User: How does a nanobody grip a site where hydrophobic side chains lie among histidines and charged groups? The target is a stress-response A/B barrel domain-containing protein from Agaricomycetes.

Target: MSAPIVHIVSFKYKDPAVAPEAARKFAALKDECKLDNGKGAPYIASFAGGSNISPEGMTKGLHQTFVMTFPDIPTRDYYLDHDPAHQAFKDYIFPLVEDAFVFDFKDGSYALAS

Starting nanobody: QVQLQESGGGLVQPGGSLRLSCAASGFTFSSKDMRWYRQAPGEEREFVAFINSDGSYTNYADSVKGRFTISRDNGKNTLYLQMNSLKPEDTAVYFCVAEMEFYLPSWGQGTQVTVSS

Modelled complex:
């Protein structure tokens, strides 16, 4: 049984006014992303996101962060490369983003690759 | 270094056709998903069409569906947009876009399409 895959995305928007709508569209993916080209089951196990509330000044200029989990690497890869709802989100978001951070990890795996 | 150079824009009458090309270099073109966007004066950039890396899946904005066709030739590192039944509302600068970094795409310089009524 594989540990879940955690996928973290943070955005800096060119115009911060878009952030509430962008966040709603991103959050909707939890229900809209489905296997089998949209005909199968939803597969995103969890979704959390929010605007920065850290007072530490260490955000590197990023405005919002989203964290989602996938059951395994093939499902994460389907999300990245094939899911039509995710592709539509990218169609929407690409002109709006000034900077991004993406980080994936297997929960509980701490060894660094050599 | 990533380079995207659009061509094939111009002035055309309503109902006419144009074919845009985008020559790509500086990356493995056949491994990247590609898109067309457009921007009318005073407007935001808007999605037009998507094609995945091997060309097996395409998608279109509702406003162009049935009139525009995106395609690619991975042997020539070239992305295309065939635009038929052009309308004045299609007047815009058209951009070739490569999904290089996740959420941080590379944009071409753009080519002007003008559909005069």
């Amino acid at each position: 049984m594989s540990a879940p895959i955690v996928h973290i995305v943070s955005f800096k928007y060119k115009d911060p006014a878009v952030a509430p709508e962008a966040a709603r569209k991103f959050a909707a993916l939890k229900d809209e992303c489905k296997l089998d080209n949209g005909k199968g089951a939803p597969y995103i196990a969890s979704f959390a996101g929010g605007s920065n509330i850290s007072p530490e000044g260490m955000t590197k200029g990023l405005h919002q962060t989203f964290v989602m989990t996938f059951p395994d690497i093939p499902t994460r890869d389907y999300y990245l490369d094939h899911d039509p709802a995710h592709q539509a989100f990218k169609d929407y978001i690409f002109p709006l983003v000034e900077d991004a951070f993406v980080f994936d990890f297997k929960d509980g795996s701490y060894a660094l690759a050599s | 270094q990533v380079q995207l150079q659009e061509s094939g824009g111009g002035l055309v009458q309503p109902g006419g056709s144009l074919r845009l090309s985008c020559a790509a270099s500086g990356f493995t073109f056949s491994s990247k998903d590609m898109r067309w966007y457009r921007q009318a004066p005073g407007e935001e950039r808007e999605f037009v069409a998507f094609i995945n890396s091997d060309g097996s899946y395409t998608n279109y904005a509702d406003s162009v569906k049935g009139r525009f066709t995106i395609s690619r030739d991975n042997g020539k590192n070239t992305l295309y947009l065939q635009m038929n039944s052009l309308k004045p509302e299609d007047t815009a600068v058209y951009f070739c876009v490569a999904e290089m970094e996740f959420y941080l795409p590379s944009w071409g310089q753009g080519t002007q399409v003008t559909v005069s009524s």

Model: It has to cover the greasy surface while giving partners to the polar groups it buries. The structures and binding effects here are a model's presumably reasonable guesses, not measurements.

Initially, the binder's CDR3 loop reaches the target's strands and neighbouring helices. Binder R35 forms a salt bridge with target D91, Y37 hydrogen-bonds to that residue's backbone, and W107 covers target F94 and P95. Numbering is sequential along each chain, and mutations are always in the binder.

User: The first step changes E to F at position 99, F to V at 102 and Y to H at 103. E99 pairs with target K90, and F102 touches target L80 and H86. Y103 sits among target V9, F11, F89, K90, I93 and V102, hydrogen-bonding to H86. What happens?

Model: The variant comes out behind in the prediction, so the start remains the current lead. The nanobody docks differently, with its V102 against target Y43 and P71. The original trio probably helps locate the loop.

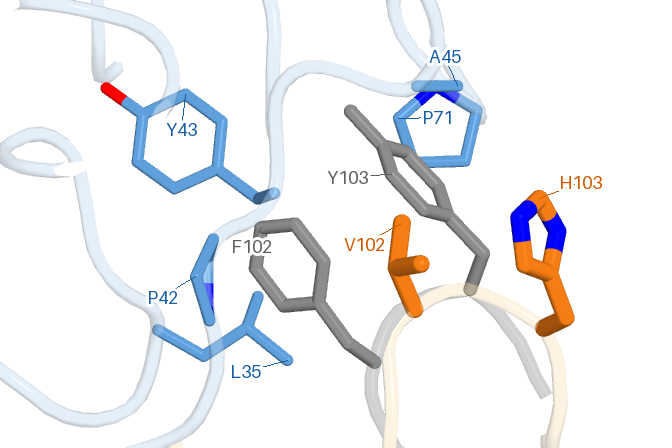
Y103H and F102V near target Y43, A45 and P71, with the old binder overlaid on the new pose, old side chains gray, new ones orange and target residues blue. These views use one predicted model apiece and draw its polar contacts as dashes; the text counts only contacts that most of the models share.

User: What about L to R at position 104, where leucine rests against target D99?

Model: It is predicted to diminish binding sharply. No reliable pose emerges, so contacts cannot explain why, but a nearby acid evidently does not guarantee that arginine fits.

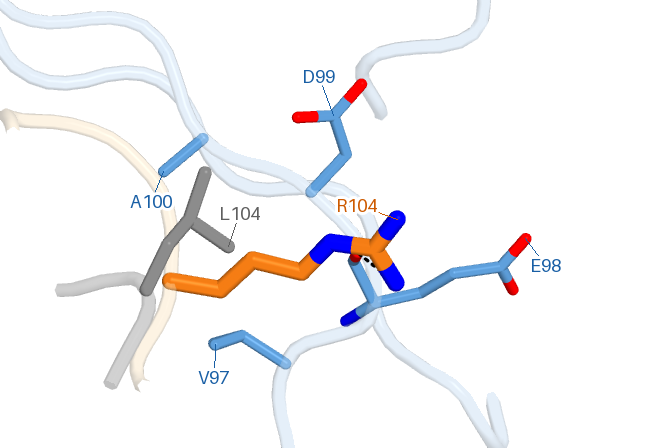
L104R beside target E98, D99 and A100.

User: And Y to W at position 103, in the pocket by target V9 and H86?

Model: That scores far below the current lead, with no convincing placement. Tryptophan may be too bulky, and it lacks tyrosine's hydroxyl.

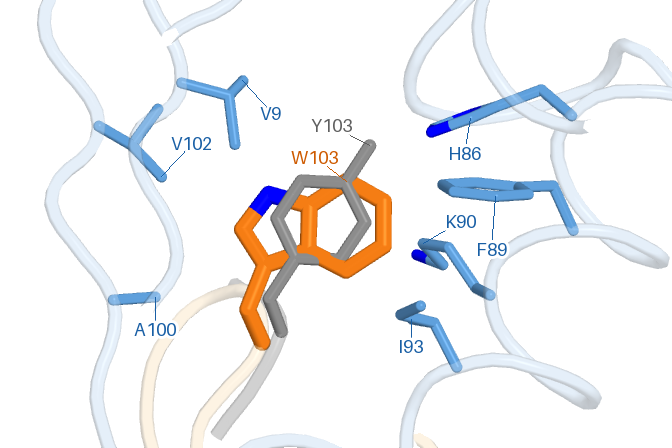
Y103W among target V9, H86, F89 and I93.

User: Next is F to M at position 102, which touches target L80 and H86.

Model: This is predicted to boost binding and becomes the current lead. Methionine touches the same residues, so its flexible chain may simply fit them more comfortably than a ring.

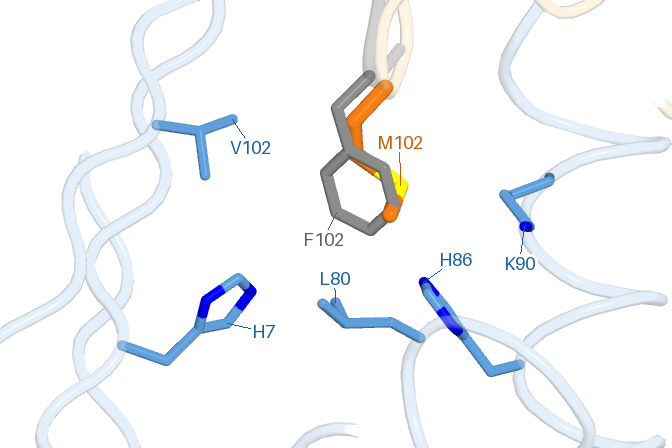
F102M beside target L80 and H86.

User: How about F to P at position 50 with Y to N at 103? F50 leans on target Q87, while Y103 fills the pocket.

Model: The pair comes out far behind in the prediction, without a dependable pose. Proline could distort its strand and asparagine could underfill the pocket, but their effects are not separated.

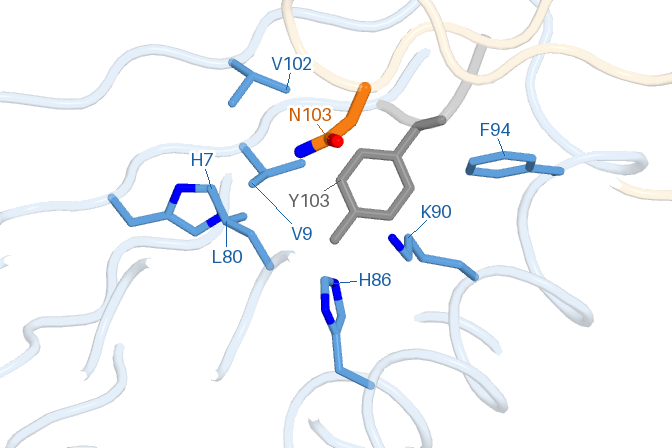
Y103N near target V9, H86 and K90.

User: At those same contacts, what about F to L at position 50 and Y to F at 103?

Model: Predicted binding again diminishes greatly, and the docking is uncertain. Phenylalanine cannot make the hydrogen bond to target H86, though the leucine may also contribute.

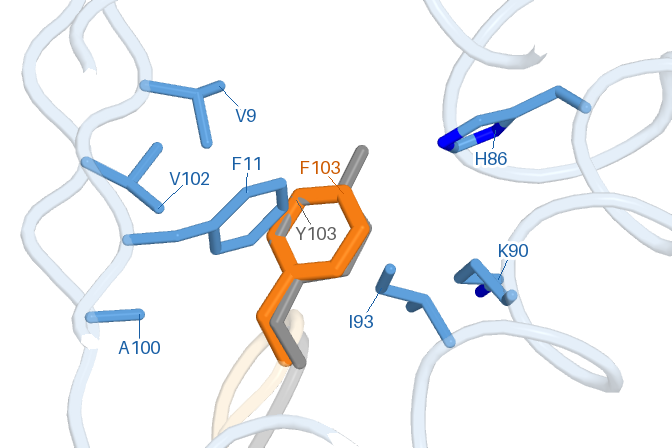
Y103F among target V9, F11, H86 and I93.

User: This step changes Y to T at position 57 and M to E at 102. Y57 grazes target P84, and M102 meets target L80 and H86.

Model: It scores above the current lead, and both mutations carry forward. T57 has no lasting contact, E102 hydrogen-bonds to target H86, and binder W107 picks up contact with target F94. A carboxylate plausibly suits the histidine, although neither mutation is tested alone.

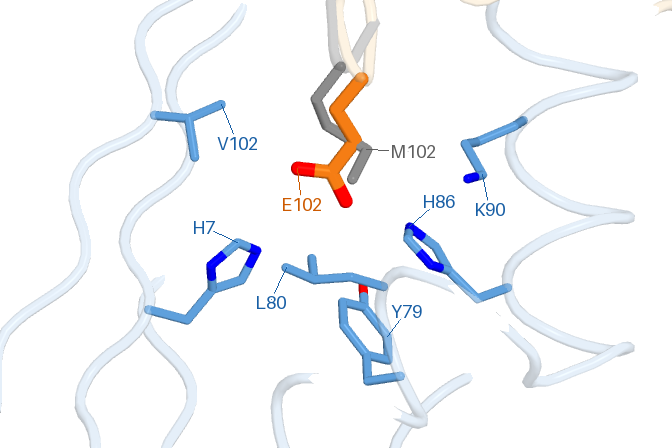
M102E near target H7, L80 and H86.

User: Now take D to N at position 33, E to I at 102 and L to F at 104. D33 skims target Q87, E102 bonds to target H86, and L104 touches target D99 and A100.

Model: Together they score far below the current lead. N33 still skims target Q87, I102 contacts target L80, H86, K90 and V102, and F104 meets target E98 and D99. New hydrogen bonds appear elsewhere, yet losing glutamate's may outweigh them.

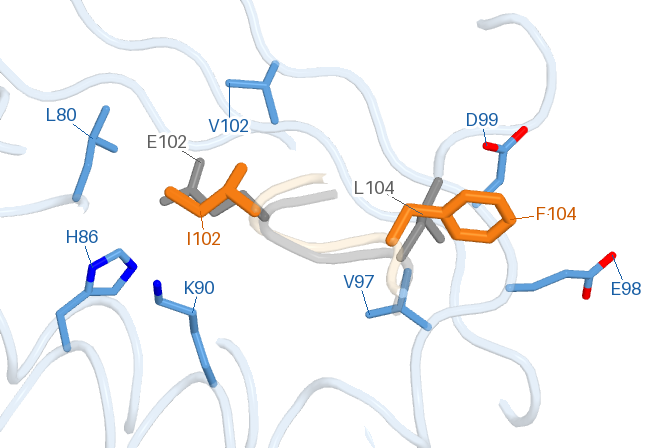
E102I and L104F near target L80, H86, E98 and D99.

User: What of D to S at position 54, E to Q at 99 and L to S at 104? D54 has no stable contact, E99 meets target K90 and F94, and L104 lies against target D99 and A100.

Model: Predicted binding is essentially unchanged, so the current lead stays. Neither serine holds the target, and Q99 keeps its neighbours without the salt bridge. Binder E102 adds a hydrogen bond to target H7. The salt bridge and leucine contacts seem dispensable, unless gains offset their loss.

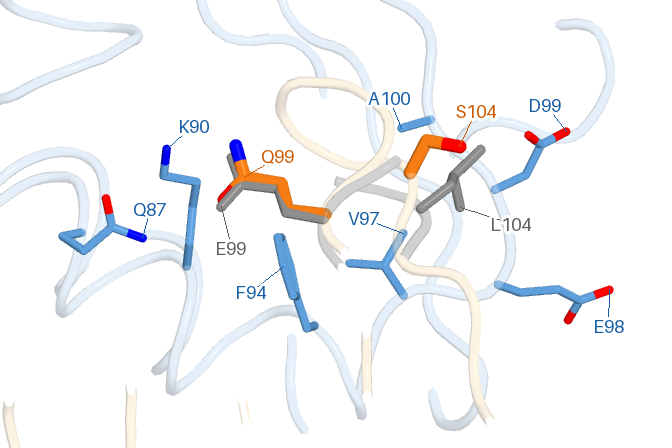
E99Q and L104S near target K90, F94 and D99.

User: And Y to I at position 103, replacing the ring that bonds to target H86?

Model: The prediction puts it far behind. Isoleucine reaches only target F11, A100 and V102, and binder E102 also loses target H86. Hydrophobicity alone appears insufficient, and tyrosine may help position its neighbour.

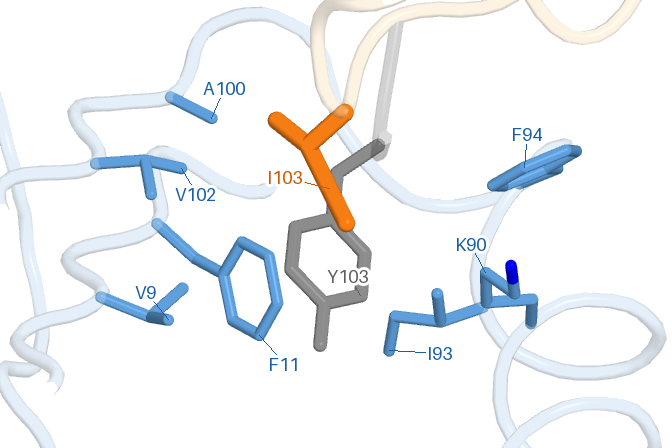
Y103I near target F11, A100 and V102.

User: Next come S to K at position 31, E to Q at 99 and E to G at 101. Only E99 has steady contacts, with target K90 and F94.

Model: This combination comes out ahead in the prediction and becomes the current lead. K31 and G101 make no stable contact, while Q99 keeps target F94. Binder E102 gains target L80 and a hydrogen bond to target H7, and binder L104 loses its contacts. Glycine may let the loop settle differently, or reduced negative charge may help, but no mutation can be singled out.

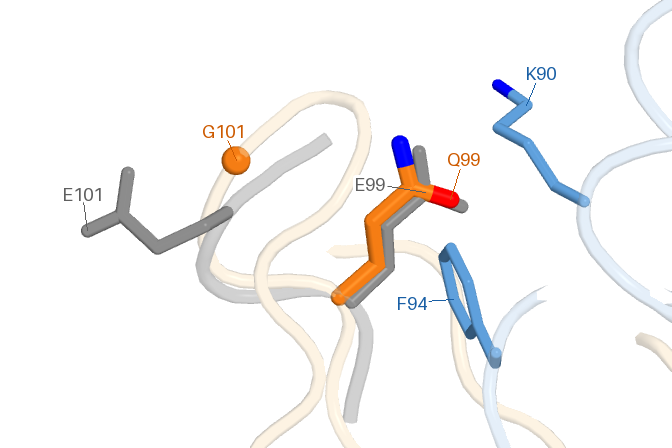
E99Q and E101G with target K90 and F94.

User: What about Y to R at position 103, in the pocket, with P to Y at 105, against target F94?

Model: They are predicted to diminish binding severely, leaving no trustworthy pose. Burying a charge is probably costly, and removing proline may reshape the loop.

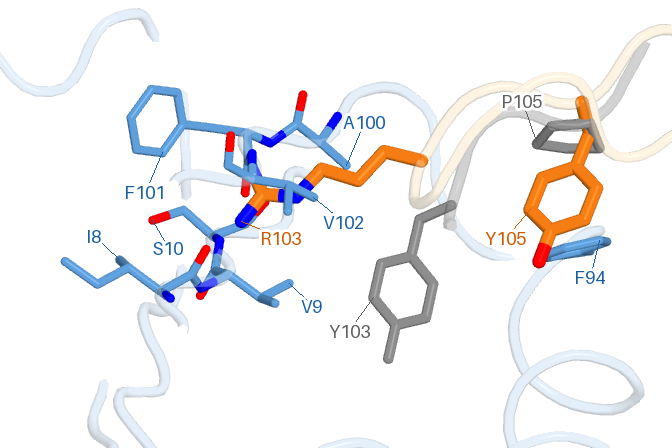
Y103R and P105Y, overlaid on the earlier design's pose, near target V9, F94 and V102.

User: Consider F to Y at position 50, N to Q at 59 and E to M at 102. F50 touches target Q87, N59 brushes target Q87 and D91, and E102 bonds to target H7 and H86.

Model: That scores far below the current lead. Y50 gains a hydrogen bond to target Q87, Q59 stays peripheral, and M102 contacts target L80, H86 and K90. Losing the histidine bonds is a likely cost, as is binder W107 slipping off target F94.

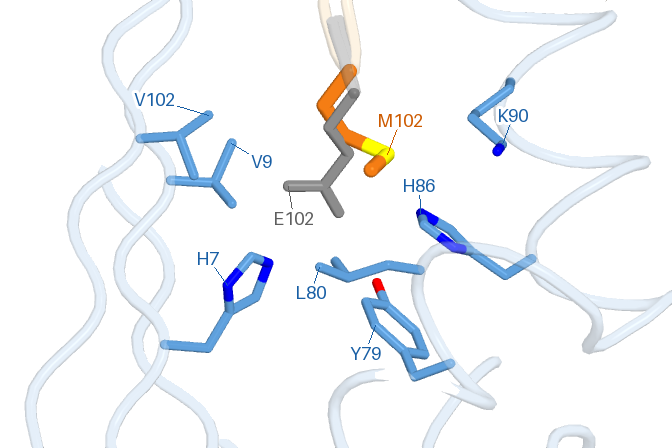
E102M near target H7, L80, H86 and K90.

User: How about Q to E at position 99, beside target F94, with E to P at 102, which bonds to those histidines?

Model: It comes out far behind in the prediction. E99 restores the salt bridge to target K90, but P102 touches only target V102. The bridge apparently cannot make up for lost hydrogen bonds and a constrained backbone.

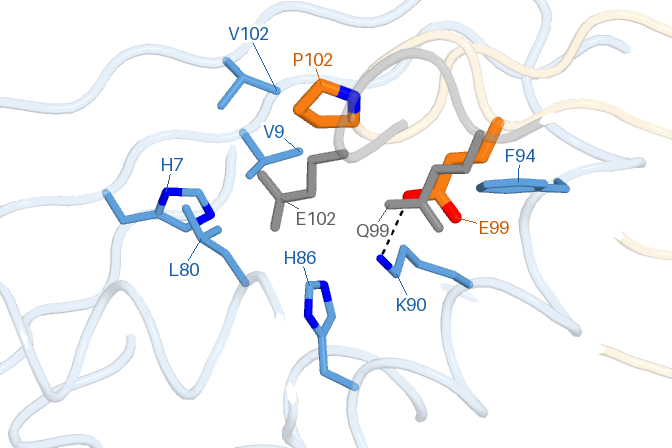
E102P and Q99E near target H7, H86, K90 and V102.

User: And M to L at position 100, which has no steady target contact?

Model: It scores about level, and the current lead is kept. Leucine finds no partner either, which probably explains the indifference.

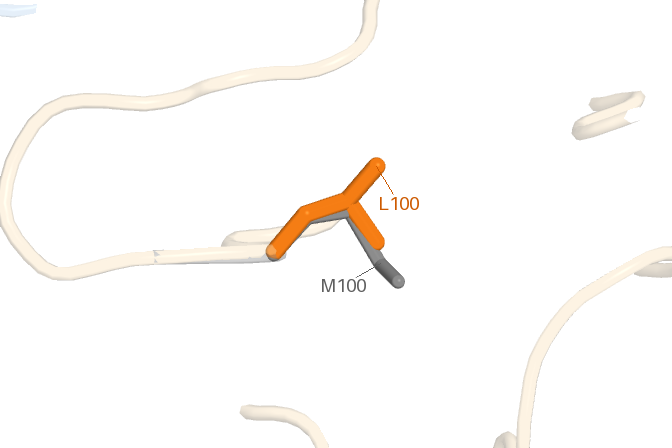
M100L, with no target residue close enough to draw.

User: What about E to F at position 102 with Y to F at 103? Both old residues bond to target H86, and E102 also to target H7.

Model: Binding is predicted to diminish steeply, with no credible pose. Both side chains lose their hydrogen-bonding groups, presumably leaving the histidines without partners.

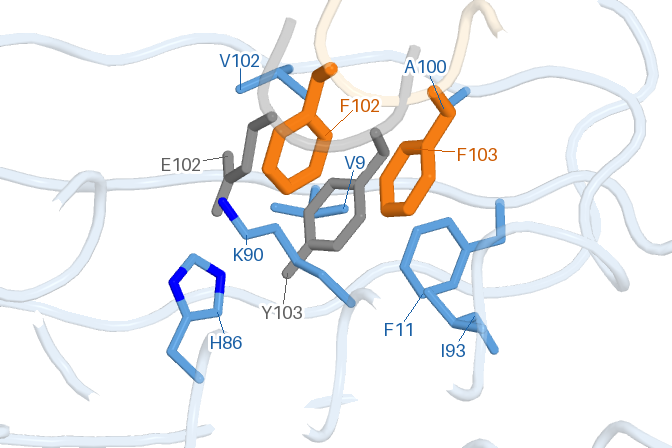
Y103F and E102F near target V9, F11 and H86.

User: Which design is best overall, and what does this target want?

Model: The best carries K31, T57, Q99, G101 and E102. It scores far above the start, with a confidently predicted interface.

Final nanobody: QVQLQESGGGLVQPGGSLRLSCAASGFTFSKKDMRWYRQAPGEEREFVAFINSDGSTTNYADSVKGRFTISRDNGKNTLYLQMNSLKPEDTAVYFCVAQMGEYLPSWGQGTQVTVSS

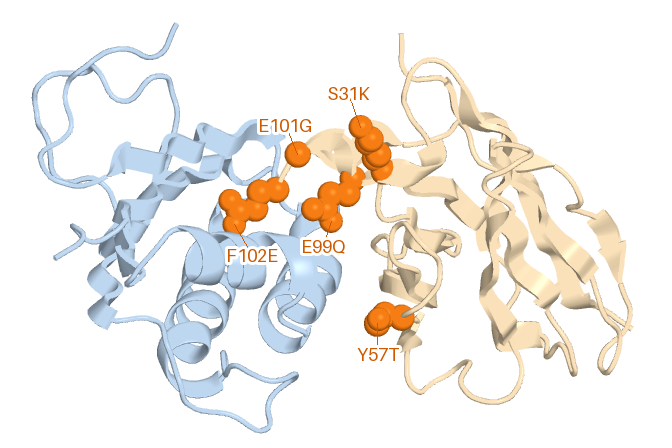
The whole final complex, with the target pale blue, the binder pale orange and side chains differing from the start as orange spheres.

The predictions favor tyrosine at binder position 103, with its ring against target V9, F11, F89 and I93 and a hydrogen bond to target H86. Every variant replacing it falls behind. At 102 they favor glutamate, partnering target H7 and H86, although that evidence comes from combined mutations.

Around this pair, binder R35, Y37 and F47 hold target D91, F50 meets target Q87, and Q99, P105 and W107 cover target F94. Positions 35, 37, 47 and 107 are untested, while 99 appears not to need a charge.

The predictions argue against arginine at 104, against resizing the tyrosine at 103 or removing its hydroxyl, and against trading the hydrogen bonds at 102 for more hydrophobic contact.